Mutating a minibinder against a putative mannosyltransferase domain

The target was the putative mannosyltransferase YkcA/B-like C-terminal domain-containing protein from Actinomycetes.

Target sequence: MGGNASASSALTALLAKTTTTWAAATSGSQSAASLELATGKSVIAIGGFSGTDDAPTLAQFREWVAEGKIAYYISGGQSGGGAGGNSSAASQIQSWVAANFTATTVGNTTVYELVS

Starting binder sequence: SNMTIKEVIEEAFEKILSGPYSFKGGELSPGDLMRELVKAYRESKGDKEKYKTYVKEIEPQFKHPDYQEVIKFLYKRIDEL

Predicted structure:
């Protein structure tokens, strides 16, 4: 399902105002590429090109968040169905963000603000 | 036409995300192509001919026919600008 990045003008406008090293992080290079094209900002593709790589790791992600380098985490719903564990870096990051930050909705997309 | 390079890339993305392509059989993923197309766009700085040149440099990495169809679509639409 993942959002069509160009279909959410509210999300695009939100990200376009950021000044952080990365405007956002999201799972999968498809979603990241769409957001980068739409906003002109850098977006971390959690899980790498296929969404299954362990880059960044949770530890690296937490460090970047602590340094204020990432403005938003965008929940895209790009995890495959059926798996029972949180074995991927992308799953671990999603769980950590959900446990530590407040969700809000921008358009039809769940977004977590990581800086204040 | 009044389309931009960015809008053509968005059409290519729609084909990747919503089209009939499987993209199976490769070391590289559809997301890899999408990110390379965005990188080429940024490096071209809006120059249509530079963009095509950068995409031609990317093309050999994406040998699967479905990728080649997306790239062919992209060239056709860029030439129409």
């Amino acid at each position: 399902m993942g959002g069509n990045a160009s279909a959410s003008s509210a999300l695009t406008a939100l990200l376009a105002k950021t000044t952080t090293t990365w405007a956002a992080a999201t799972s999968g290079s498809q979603s990241a590429a769409s957001l980068e094209l739409a906003t002109g900002k850098s977006v971390i593709a959690i899980g790498g090109f296929s969404g299954t790589d362990d880059a960044p790791t949770l530890a690296q992600f937490r460090e970047w968040v602590a340094e204020g380098k990432i403005a938003y985490y965008i929940s895209g719903g790009q995890s495959g169905g059926g798996a029972g564990g949180n074995s991927s870096a992308a799953s671990q990051i999603q769980s950590w963000v959900a446990a530590n930050f407040t969700a809000t909705t921008v358009g039809n997309t769940t977004v977590y603000e990581l800086v204040s | 036409s009044n389309m931009t390079i960015k809008e053509v890339i968005e059409e290519a993305f729609e084909k990747i995300l919503s089209g009939p392509y499987s993209f199976k059989g490769g070391e590289l993923s559809p997301g890899d192509l999408m990110r390379e197309l965005v990188k080429a766009y940024r490096e071209s700085k809006g120059d249509k001919e530079k963009y095509k040149t950068y995409v031609k440099e990317i093309e050999p990495q994406f040998k699967h026919p479905d990728y080649q169809e997306v790239i062919k679509f992209l060239y056709k639409r860029i030439d129409e600008l």

All structures here were predicted, and each verdict on binding came from a computed assessment of the interface rather than a measurement.

The first variant, G31A+R35T, was a poorer predicted binder than the starting design. Both mutations lay in the binder's second helix, where G31 had grazed the target's S29, Q30 and F49, and R35 had packed against target S29 and A33 and formed a salt bridge with target E36. The variant could not be placed on the target with confidence. Threonine is too short and uncharged to replace arginine, and alanine adds bulk close to the target, so either could have been responsible. The starting design remained the baseline.

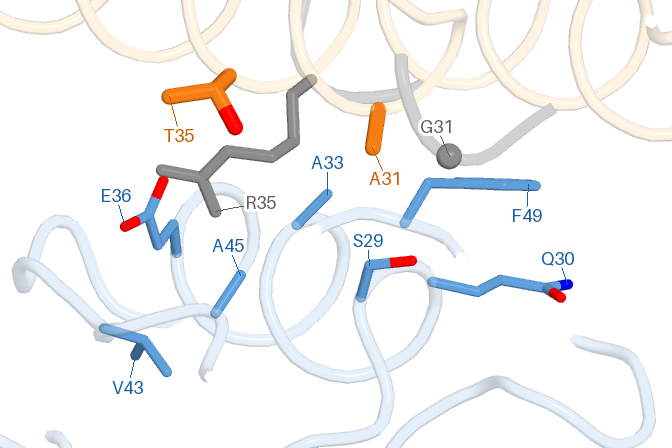
Binder mutations G31A and R35T, with old side chains in gray, new ones in orange and target residues, including S29, A33, E36 and F49, in blue. Here and below, any dashes link polar atoms that lie close in one sampled model; some don't hold up in repeat predictions, and the text doesn't count them.

I16E+P30S was predicted to bind worse than the baseline and was not kept. I16, in the binder's first helix, had made no consistent target contact, and P30, in the second, had only brushed target Q30. No reliable bound arrangement emerged. Such sparse contacts did not explain the result, although either mutation might have unsettled the binder's own fold.

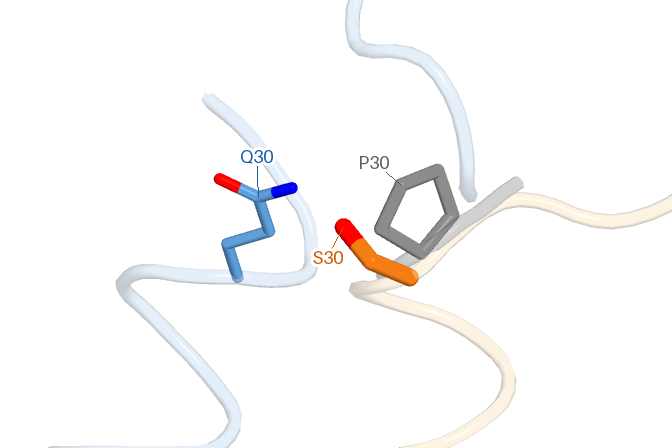
P30S beside target Q30, with the variant overlaid on the baseline's pose.

F13E was predicted to be damaging. From the first helix, the phenylalanine had rested on A33 and L37, two nonpolar residues on a target helix, whereas the glutamate variant had no dependable pose. A carboxylate pays heavily for leaving water, and these residues probably offered nothing in return. F13 was retained.

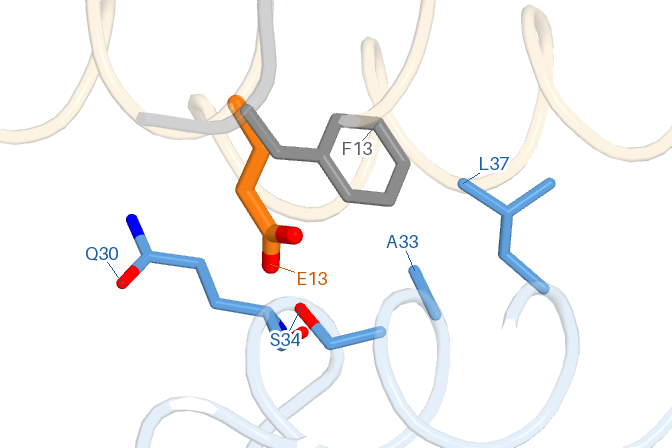
F13E overlaid on the baseline's pose, near target Q30, A33, S34 and L37.

With M34H, the design became a poorer predicted binder, and the baseline stood. The methionine, in the second helix, had lain against target Q30 and A33, but with histidine the placement of the binder was uncertain. A flexible, nonpolar chain can mould itself to a surface in a way that a rigid, polar ring may have been unable to match.

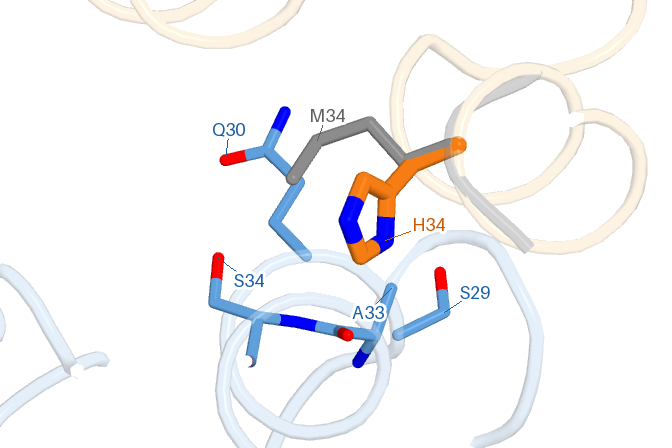
M34H overlaid on the baseline's pose, near target S29, Q30, A33 and S34.

R35L was predicted to bind better. Leucine gave up the arginine's salt bridge with target E36, but kept the packing on target S29 and A33 and extended it to A32 and A45. This alanine-rich patch apparently suited a hydrophobic side chain. Exposed salt bridges often contribute little because water competes for both charges, so trading one for buried nonpolar surface can pay. The variant became the baseline.

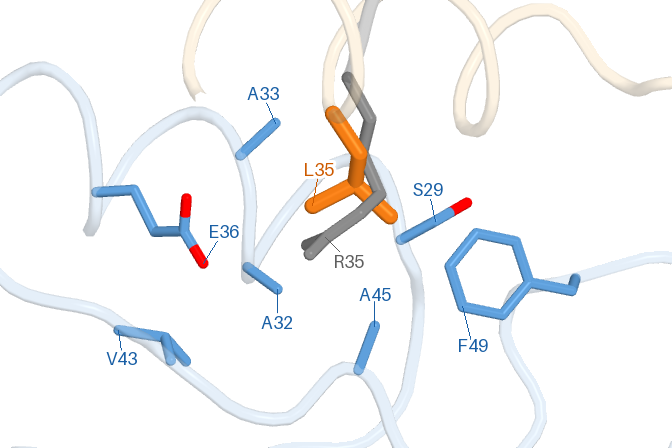
R35L among target residues including S29, A32, A33, E36 and A45.

V38A yielded a better predicted binder and was carried forward alongside R35L. Valine, in the second helix, had touched target A33, E36 and L37, while alanine packed only on L37. Elsewhere, binder K6 gained a hydrogen bond to the backbone of the target's A38. The smaller side chain may have let the binder settle more comfortably, and alanine also favors helices more than valine does.

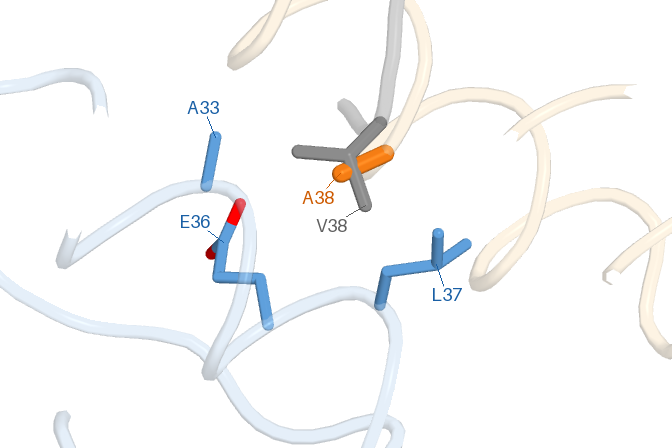
V38A facing target A33, E36 and L37.

K6R was predicted to bind worse than this new baseline. The lysine, in the first helix, had packed on target L37 and A38 in addition to making that backbone hydrogen bond. Arginine kept only the L37 contact. Although the charge was unchanged, its broader, flat tip perhaps fitted the end of the target helix less well, and K6 stayed.

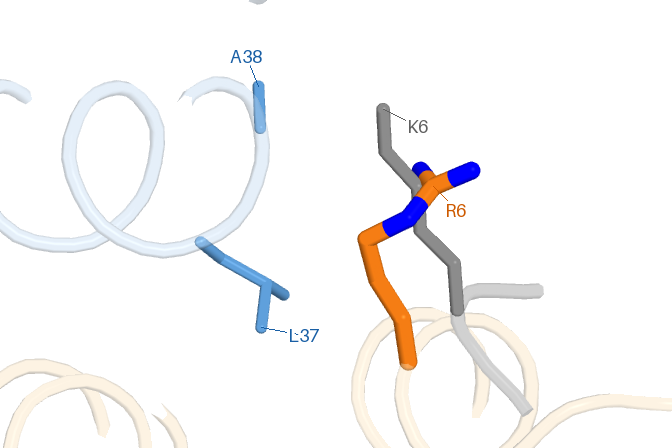
K6R next to target L37 and A38.

The variant F13L+F23Y was a poorer predicted binder and was set aside. Leucine still reached target L37 but no longer A33. Binder K6 also lost its hydrogen bond, and binder M34 its packing on target A33. Position 23, in a binder loop, had no persistent target contact with either ring. Reduced coverage at position 13 was the likelier cause, though an indirect effect of F23Y could not be excluded.

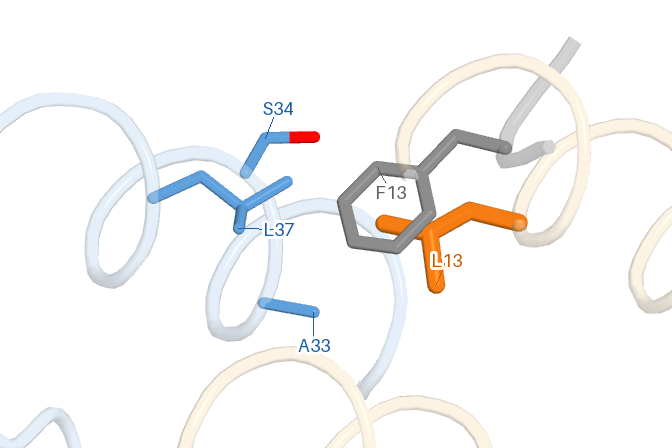
F13L near target A33, S34 and L37.

G31F was predicted to bind far worse. Glycine had only skimmed target S29, whereas phenylalanine packed on both S29 and Q30, and binder M34 lost contact with target A33. New contacts are not necessarily useful ones: the ring may have acted as a wedge where the two proteins needed to approach closely. The baseline kept its glycine.

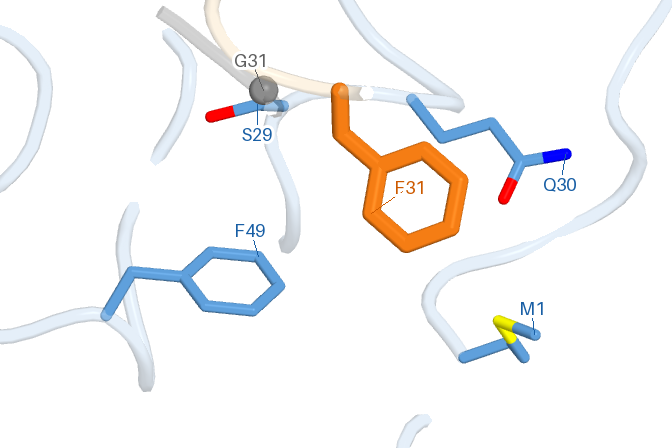
G31F with target M1, S29, Q30 and F49.

For F13H, the prediction was a poorer binder. Histidine preserved an aromatic ring but made only glancing contact with target A33 and L37, on which phenylalanine had packed. Being smaller and more polar, it was probably a less effective cover for this hydrophobic surface, and it was not adopted.

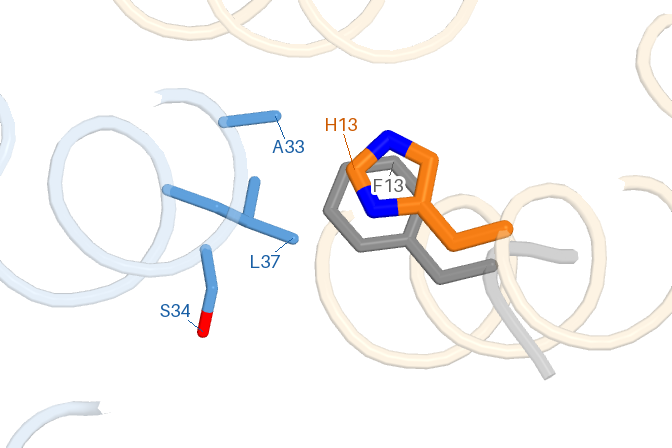
F13H opposite target A33, S34 and L37.

F13R was predicted to be severely damaging, so phenylalanine again remained. In place of the packing on target A33 and L37, there was no trustworthy pose at all. Both negative and positive charges had now fared poorly here, suggesting that the site needed a large nonpolar side chain.

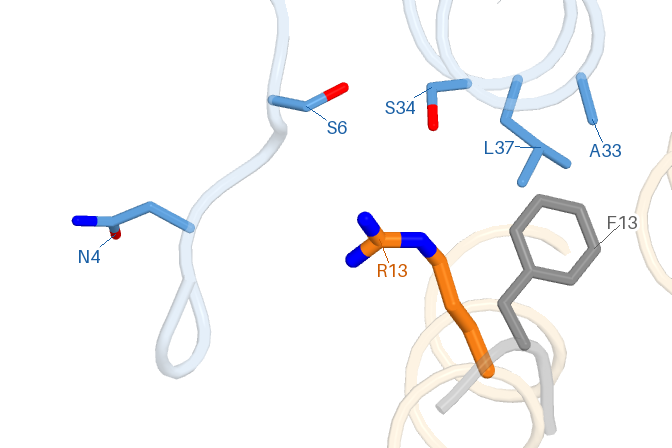
F13R with target residues including A33, S34 and L37.

L35N made a much poorer predicted binder. Asparagine formed a hydrogen bond to the backbone of target A33 and still packed on that residue, but lost leucine's contacts with target S29, A32 and A45. Since the two side chains are similar in size, the comparison pointed to hydrophobic character as the important property. One hydrogen bond seemingly could not replace it, and L35 was kept.

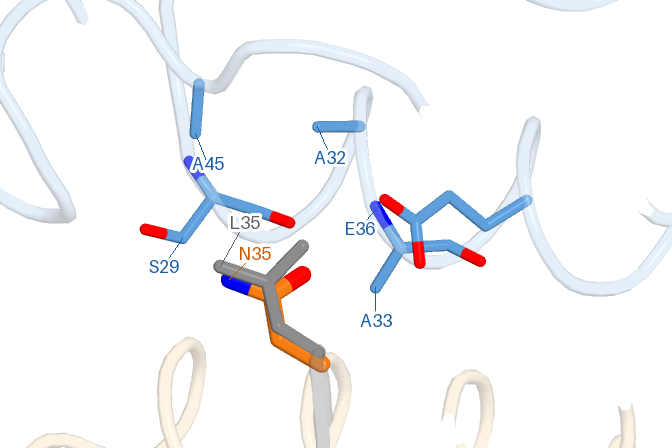
L35N near target S29, A32, A33, E36 and A45.

The binder mutation A38G was predicted to bind much worse and was discarded. Alanine had packed on target L37, while the glycine variant could not be positioned reliably. Removing the methyl group took away that packing and probably weakened the second helix, as glycine makes a backbone more flexible. Taken with V38A, this suggested that the position needed a small side chain, but still needed one.

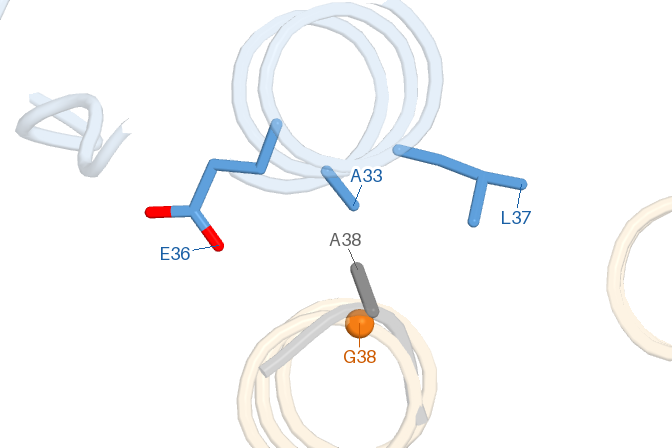
Binder A38G facing target A33, E36 and L37.

G31Q+R42D was predicted to be strongly damaging. Binder R42, in the second helix, had formed a salt bridge with target E36, packed on G40 and K41 in a target loop, and hydrogen-bonded to target S42. Binder G31 had lightly touched target S29. The variant gave no convincing complex. Aspartate could have repelled target E36 and glutamine could have crowded position 31, but their effects were not separable. Neither was carried forward.

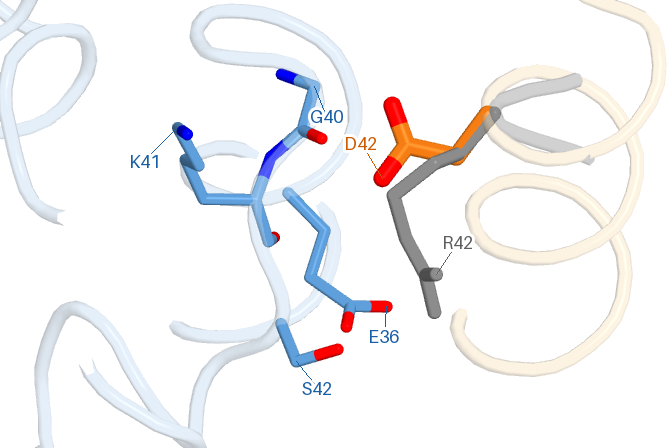
R42D overlaid on the baseline's pose, near target E36, G40, K41 and S42.

E36A+K39R, both in the binder's second helix, was predicted to be advantageous and became the baseline. The binder's E36 had lacked a stable target contact, while its alanine replacement packed on target F49. K39 had hardly reached the target's E36, but arginine packed on it, formed a salt bridge with it and hydrogen-bonded to the backbone of target V43. Binder G31 and D32 also gained hydrogen bonds to target S29, although binder M34 lost its packing on target A33. Arginine's reach and multiple donors plausibly suited the polar site, as alanine suited the aromatic ring, but neither mutation was tested alone.

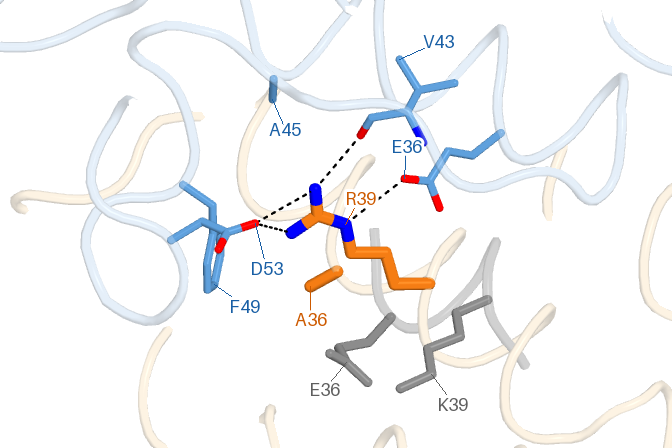
Binder E36A and K39R with target residues including E36, V43 and F49.

D32Y was predicted to bind worse. The aspartate, in the second helix, had hydrogen-bonded to target S29 through both its side chain and its backbone, and had packed on target F49. Tyrosine merely grazed target S29 and D53, and the neighboring backbone bond from binder G31 disappeared too. The bulky ring probably disrupted a compact polar network, so D32 stayed.

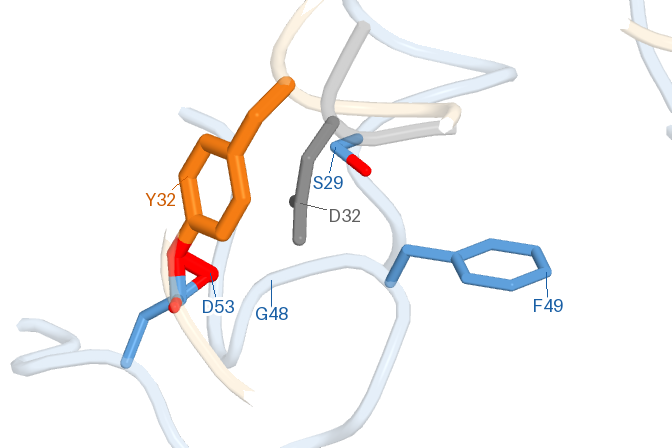
D32Y near target S29, G48, F49 and D53.

Y41N was predicted to be tolerated, with essentially no change from the baseline. Tyrosine, in the second helix, had packed on target L37, which asparagine scarcely reached. That contact appeared dispensable, perhaps because other binder residues already covered L37. With no predicted gain, the baseline kept Y41.

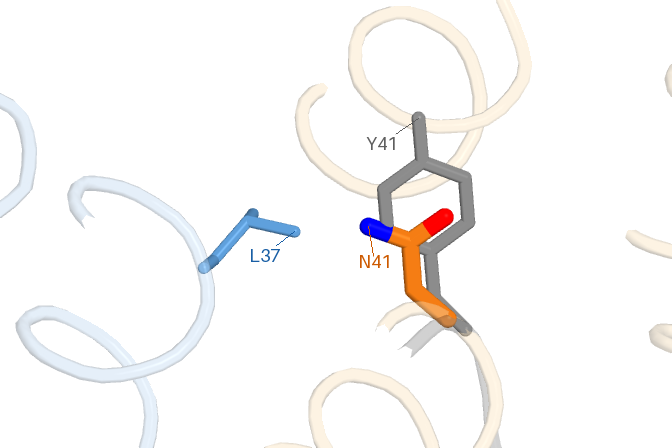
Y41N beside target L37.

The best design overall combined R35L+E36A+V38A+K39R. It was a far better predicted binder than the starting design, and its interface was modelled with confidence.

Final binder sequence: SNMTIKEVIEEAFEKILSGPYSFKGGELSPGDLMLALARAYRESKGDKEKYKTYVKEIEPQFKHPDYQEVIKFLYKRIDEL

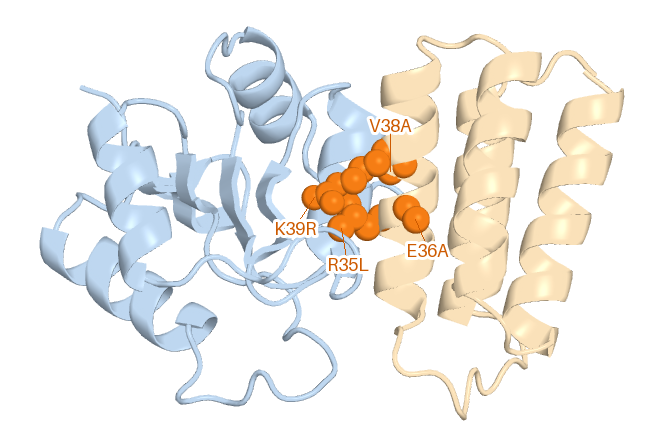
The final complex, with the target in pale blue, the binder in pale orange and the side chains that differ from the start as orange spheres.

The predictions favored a binder that covered the nonpolar face of the target helix around A32, A33 and L37. This called for a large hydrophobic ring at binder position 13, leucine at 35 and a small alanine at 38. Methionine at 34 was preferred to histidine, and lysine at 6 to arginine. Binder I9 and L17 added packing but were never varied, while position 41 accepted a smaller polar residue.

Around that core, the predictions favored glycine at binder position 31 and aspartate at 32, both bonding to target S29, alanine at 36 against target F49, and arginines at 39 and 42 pairing with target E36. The evidence for positions 36, 39 and 42 came only from paired mutations. The changes to avoid, by these predictions, were charged or polar residues at 13, a short polar residue at 35, bulky rings at 31 or 32, glycine at 38 and, less certainly, a negative charge at 42.